The target was the cold shock-like protein CspD, a member of a family of small proteins that bind single-stranded nucleic acids. Its site was a patch of exposed aromatic side chains on a β-sheet, bordered by lysines and acidic residues.

Target sequence: MLSGKVKWFNNAKGYGFIVADGRDEDLFAHYSAIQMDGYKTLKAGQPVSFDILQGPKGLHAVNIRAATATTPSATTPTTQPERSPAEA

The starting design was a helical minibinder of 91 residues: SNEERRNRRAIASLRLQAETIRAVAERAIRERDLEHMQIMLEVARDILEDVEAKMRKIGASRDLIELKKRSQRNIALLERGIAEQEARLAQ

Co-folded model of the target and the binder:
Amino acid sequence: MLSGKVKWFNNAKGYGFIVADGRDEDLFAHYSAIQMDGYKTLKAGQPVSFDILQGPKGLHAVNIRAATATTPSATTPTTQPERSPAEA
Amino acid sequence: SNEERRNRRAIASLRLQAETIRAVAERAIRERDLEHMQIMLEVARDILEDVEAKMRKIGASRDLIELKKRSQRNIALLERGIAEQEARLAQ
Repeated sequence: MLSGKVKWFNNAKGYGFIVADGRDEDLFAHYSAIQMDGYKTLKAGQPVSFDILQGPKGLHAVNIRAATATTPSATTPTTQPERSPAEA
Repeated sequence: SNEERRNRRAIASLRLQAETIRAVAERAIRERDLEHMQIMLEVARDILEDVEAKMRKIGASRDLIELKKRSQRNIALLERGIAEQEARLAQ
């Protein structure tokens, strides 16, 4: 499991590139490899964690998930259990 | 203005995308990775479409004309690499 940041992601077309921390390689990222329910979207600069797979499409990121430290808190006033950051 | 800033950021993003694809395409060609080249060709074509769409929306500035040419060159590079690898595999 590596960490890095989204270099850019085209949400309309469902792909983009990620750069792993400490490396200068661009890793292909397809929306099907994103582990988020609902909308599978990424934003430029977004911190992510992922694995690298060398497959028939070259090096690409798999098991992509947000790496933002969001506490799974039961204390926010109006939070559903699985939600990402509670509304501030 | 906020629209001018948004347009400059959009152009900078497209430039970064074209630069990314060129670097990845060159690596896929050196590694003779046919399937990777094929995927990058699809991405390169999408970027060209996005550049052309931006040109229609805000005009064909010097930066956008250069990006179109760069995007066309990326496509040509990938098409040549694919053809060469397919010919090699057919031997």

All structures and binding effects here were computed rather than measured, and they could be mistaken.

In the starting model, helix 1 of the binder laid Leu16, Gln17, Thr20, Ile21 and Val24 across the target's Lys7, Trp8, Phe17 and Asp26. On helix 2, His36, Ile39, Met40 and Val43 covered a stretch from the target's Lys57 loop over Phe28 and Phe17 to Tyr15, while Asp46 and Asp50 formed salt bridges with target Lys13. Each candidate was made from the best design so far, called the parent, and compared with it.

For the Arg27 to Gly candidate, binding to the target probably deteriorated. Arg27, on helix 1, had only grazed target Glu25, and the glycine variant could not be placed reliably. So faint a contact explained little, though glycine may have destabilized the helix.

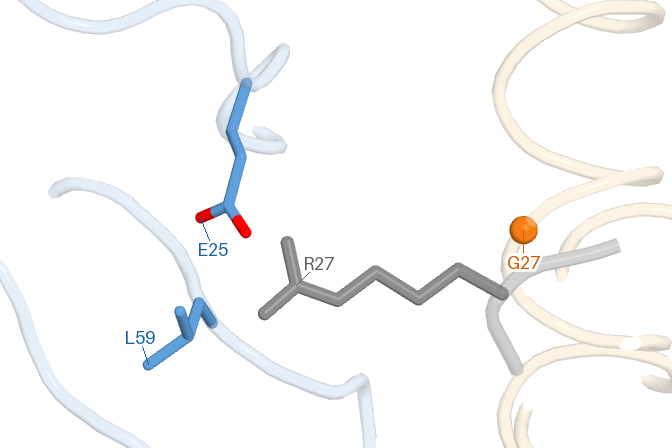
Arg27 to Gly, with the old side chain in gray, the new residue in orange and target Glu25 and Leu59 in blue. These views use one predicted model apiece and draw its polar contacts as dashes; the text counts only contacts that most of the models share.

With the parent as the baseline, Val43 to Trp sharply lowered predicted affinity. Val43, on helix 2, had rested against target Tyr15, and no dependable model of the complex emerged with tryptophan. The indole was probably too large for the space that valine filled.

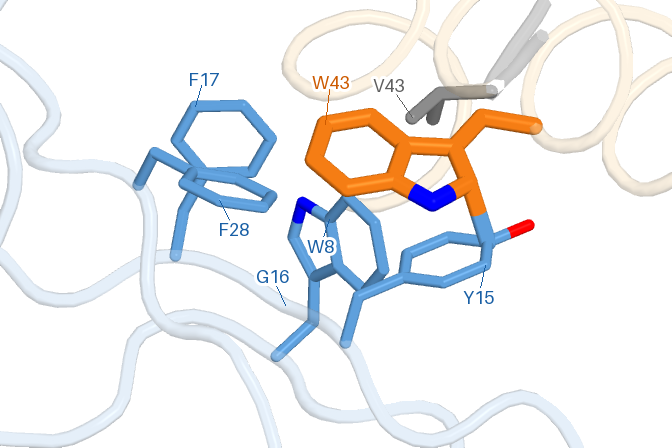
Val43 to Trp, shown with target Trp8, Tyr15, Phe17 and Phe28.

The computed effect of Gln17 to Val on binding was strongly negative. The glutamine, on helix 1, had lain against target Trp8, while the variant's placement was uncertain. A short, β-branched side chain may have been unable to reach along the ring, and valine also suits a helix less well.

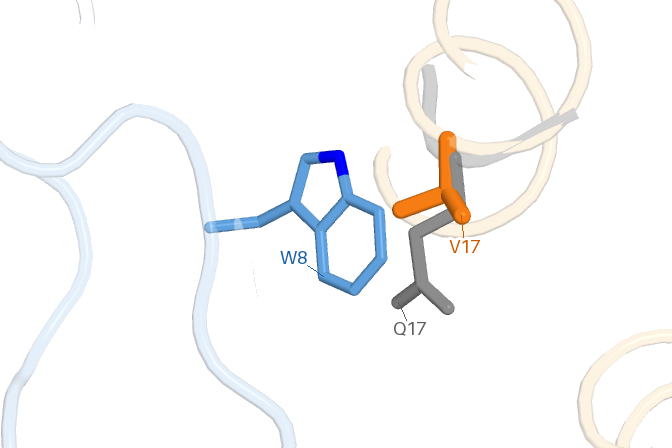
Gln17 to Val beside target Trp8, with the variant laid onto the parent's pose.

Here is what Glu35 to Asp did to this binder: it kept predicted affinity about the same. Glu35, on helix 2, had scarcely reached target Lys57. Aspartate settled against that lysine, and binder Thr20 gained packing on target Lys7, but these contacts brought no clear benefit. The starting design remained the parent.

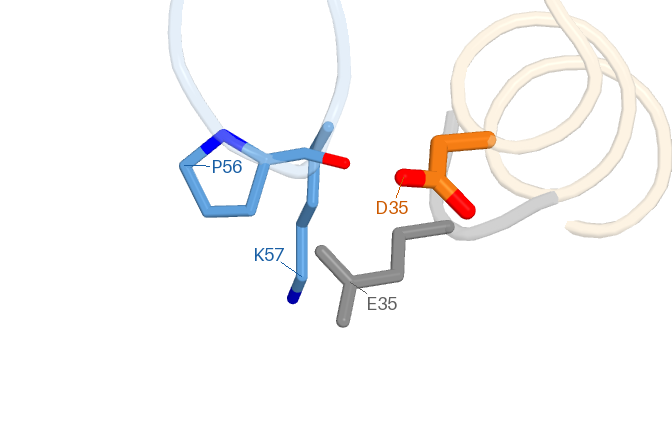
Glu35 to Asp, shown with target Pro56 and Lys57.

Against the parent, Gln17 to Phe was predicted to give a poorer binder. An aromatic ring might in principle stack on target Trp8, where glutamine had packed, but the candidate had no trustworthy bound arrangement. Together with the valine result, this suggested that hydrophobicity alone could not replace glutamine's fit.

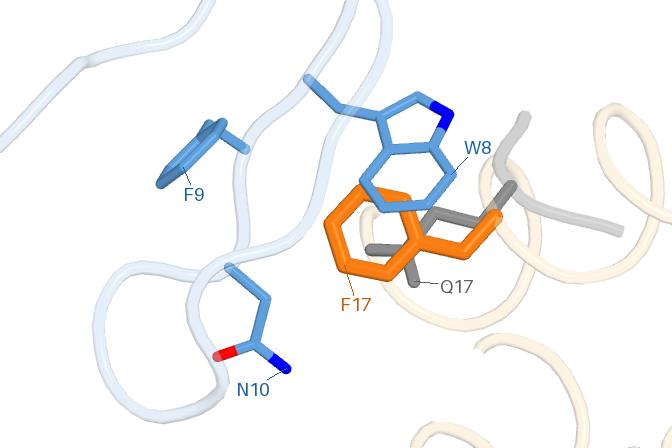
Gln17 to Phe, shown with target Trp8, Phe9 and Asn10.

For the Ile39 to Arg candidate, binding probably persisted unchanged. Arginine kept the packing of this helix 2 position on target Phe28 and Lys57, but put a positive charge near the lysine. Binder His36 lost its contact with that lysine, while Thr20 gained packing on target Lys7. Gains and costs may have cancelled, and the change was not kept.

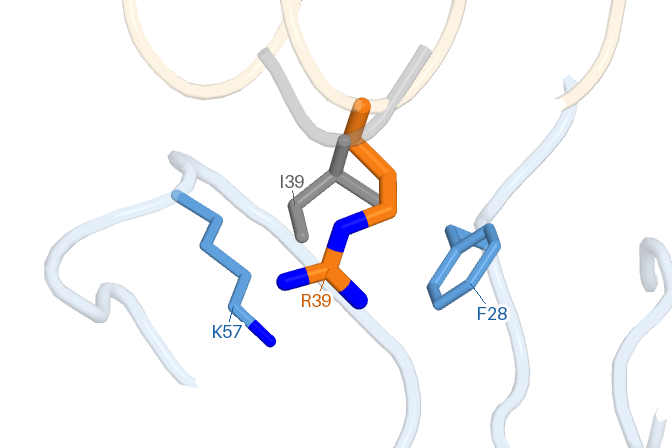
Ile39 to Arg, shown with target Phe28 and Lys57.

Relative to the parent, Asp33 to Asn greatly raised predicted affinity. Asp33, in the loop between helices 1 and 2, had only skimmed target Gly55, Pro56 and Gly58. Asparagine made a hydrogen bond to the backbone of Pro56. Its amide can donate to a carbonyl oxygen, which a charged carboxylate cannot do, and this probably explained the gain. The candidate became the parent.

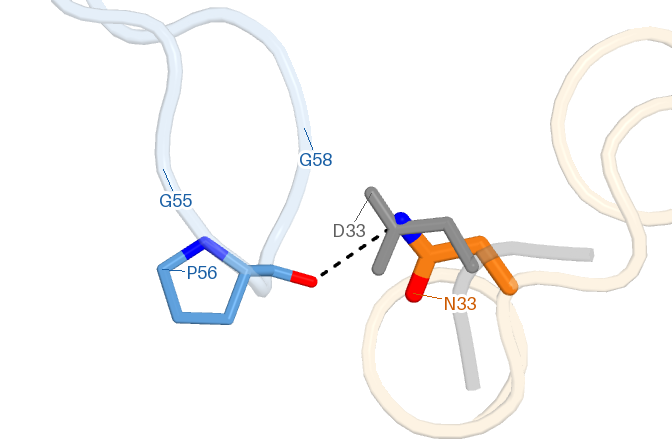
Asp33 to Asn, shown with target Gly55, Pro56 and Gly58.

The modelled effect of Glu35 to Trp on binding was negative. In the new parent Glu35 leaned on target Lys57, and tryptophan did the same, so the contacts did not account for the loss. A bulky ring may have been awkward beside this target loop.

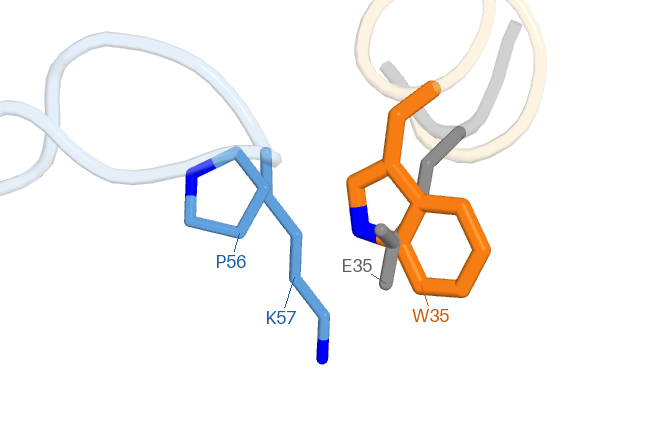
Glu35 to Trp, shown with target Pro56 and Lys57.

What Glu35 to Gly did was leave expected affinity about where it had been. The packing on target Lys57 gave way to a marginal approach to Pro56 and Lys57. Since removing the side chain cost so little, neither its charge nor its packing seemed important. The parent kept its glutamate.

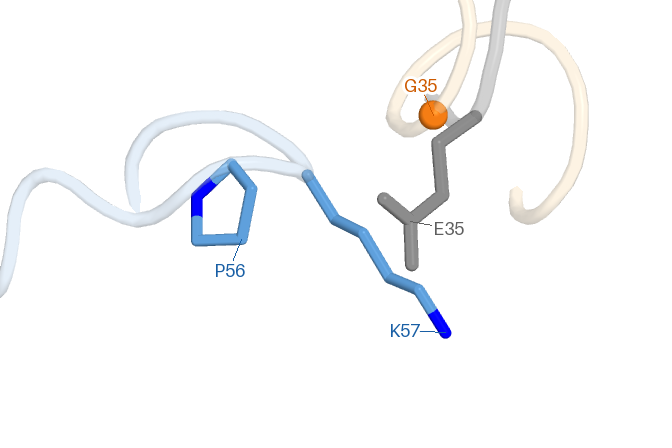
Glu35 to Gly, shown with target Pro56 and Lys57.

Against the parent, Glu42 to Arg was predicted to make a better binder. Glu42, on helix 2, had just brushed target Tyr15, and arginine held no lasting contact with the target. However, a salt bridge appeared between binder Glu49 and target Lys13. The benefit was therefore probably indirect, perhaps through a shifted charge balance along an acidic helix. The change was carried forward.

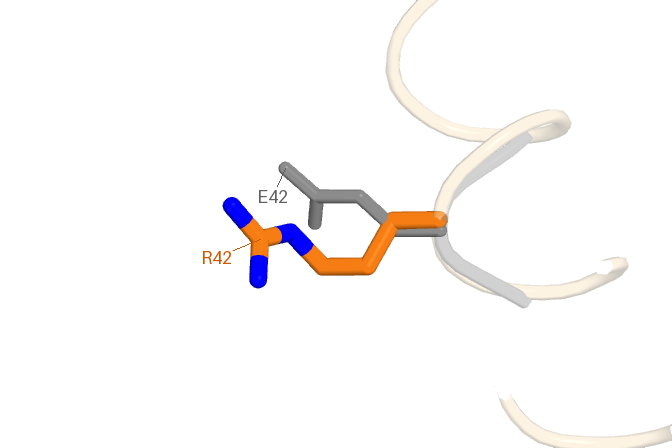
Glu42 to Arg, with no target residue near enough to be drawn.

For the Ile39 to Leu candidate, binding probably improved. In this parent Ile39 touched only target Lys57, whereas leucine also reached Phe28, and binder Glu35 gained a contact with target Pro56. Leucine has the same volume as isoleucine but branches farther from the backbone, which may have suited both the aromatic ring and the helix. This candidate became the parent, now carrying Asn33, Leu39 and Arg42.

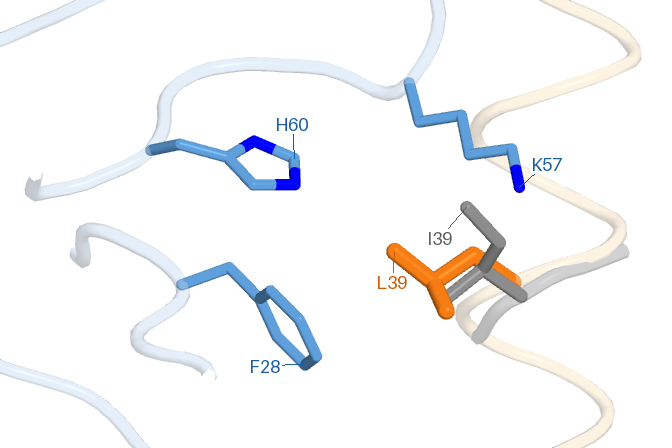
Ile39 to Leu, shown with target Phe28, Lys57 and His60.

With this parent as the baseline, Gln17 to Phe greatly lowered computed affinity. Phenylalanine lay on target Trp8 as glutamine had, but helix 2 suffered: Asp46 lost its packing on target Tyr15, Glu49 its salt bridge to target Lys13, and Asp50 its hydrogen bond to target Asn10. Accommodating the rigid ring may have shifted the binder at the expense of those contacts.

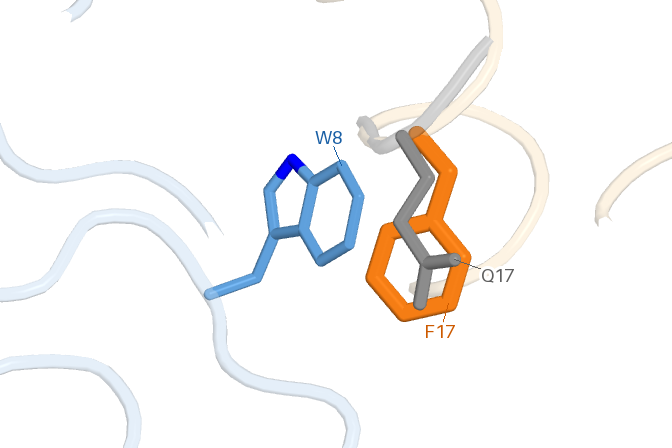
Gln17 to Phe, shown with target Trp8.

The predicted effect of Glu35 to Gly on this parent's binding was neutral. Glu35 now rested on target Pro56, and glycine made only glancing contact with Pro56 and Lys57. The side chain again appeared dispensable, although removing it offered no advantage and the parent stayed as it was.

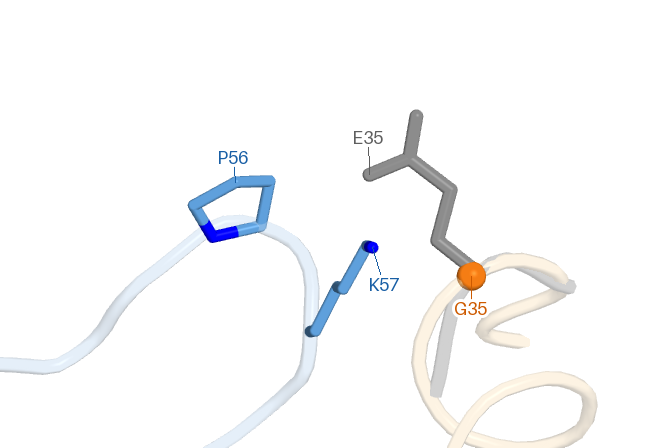
Glu35 to Gly, shown beside target Pro56 and Lys57.

Here is what Thr20 to Val did: it lowered predicted affinity. Valine, nearly identical in shape, preserved the packing of this helix 1 position on target Trp8, Phe17 and Asp26. It lacked threonine's hydrogen bonds to target Lys7 and Trp8, however, and binder Leu16 lost contact with Lys7. The comparison pointed to the hydroxyl as a useful part of the side chain.

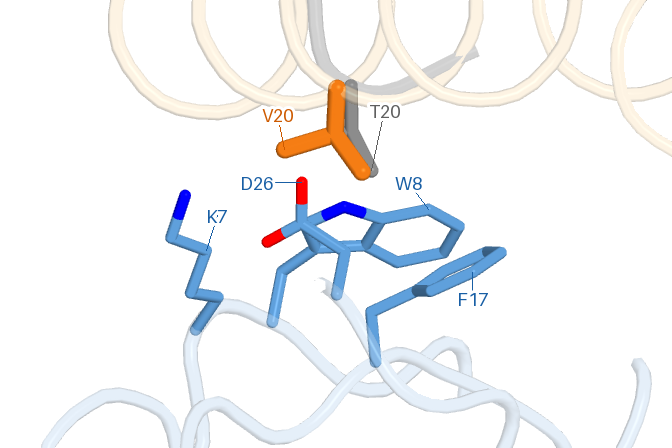
Thr20 to Val, shown with target Lys7, Trp8, Phe17 and Asp26.

Against the parent, Met40 to Tyr was predicted to give a far poorer binder. Both side chains reached from helix 2 to target Phe17. With tyrosine, though, binder Asn33 lost its hydrogen bond to target Pro56, and Leu39 came away from target Lys57. The stiff ring probably could not settle where flexible methionine had, and pushed the binder off that loop.

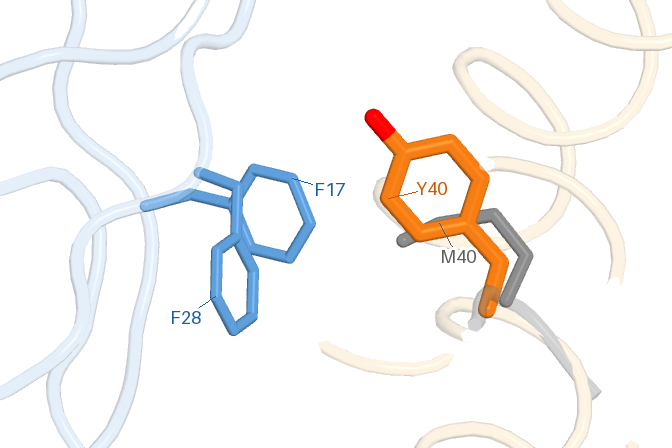
Met40 to Tyr, shown with target Phe17 and Phe28.

For the Asp50 to Asn candidate, binding probably stayed much the same. Asp50, on helix 2, had formed a hydrogen bond with target Asn10, which the new asparagine hardly reached. The salt bridge from binder Glu49 to target Lys13 also disappeared. These peripheral contacts seemed to contribute little, a reason not to credit that bridge alone for the earlier gain with Arg42. The change was not kept.

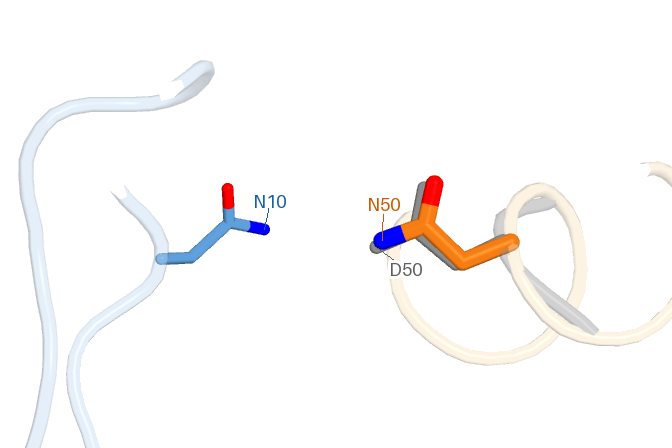
Asp50 to Asn, shown with target Asn10.

The best design overall combined Asp33 to Asn, Ile39 to Leu and Glu42 to Arg. It was predicted to bind far better than the starting design, and its interface was modelled with confidence.

Final sequence: SNEERRNRRAIASLRLQAETIRAVAERAIRERNLEHMQLMLRVARDILEDVEAKMRKIGASRDLIELKKRSQRNIALLERGIAEQEARLAQ

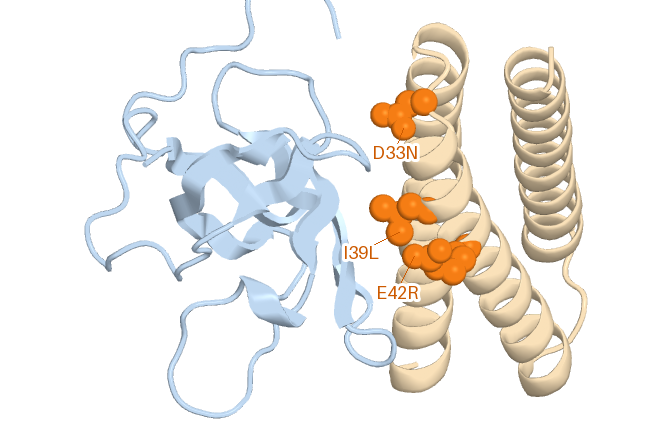
The whole final complex, with the target in pale blue, the binder in pale orange and the changed binder side chains Asn33, Leu39 and Arg42 as orange spheres.

Taken together, the predictions favored a binder that covered CspD's aromatic patch with side chains of modest bulk. On helix 1, that meant glutamine at position 17 against target Trp8, and threonine at position 20, with a hydroxyl for target Lys7 and Trp8. Binder Leu16, Ile21 and Val24 supplied the surrounding packing but were never varied. On helix 2, the preferred side chains were leucine at 39 for target Phe28 and Lys57, methionine at 40 for target Phe17, and valine at 43 for target Tyr15.

Around that core, the predictions strongly favored a neutral hydrogen bond donor, asparagine, at binder position 33, facing the backbone of target Pro56. They also preferred arginine to glutamate at 42, apparently for indirect reasons. Binder Asp46 engaged target Lys13 and Tyr15 but went untested, while position 35 tolerated aspartate or glycine and position 50 tolerated asparagine. The changes to avoid, by these predictions, were glycine at 27, valine at 17 or 20, and aromatic rings at 17, 35, 40 or 43: although the site was rich in aromatics, every aromatic side chain introduced into the binder lowered its expected affinity.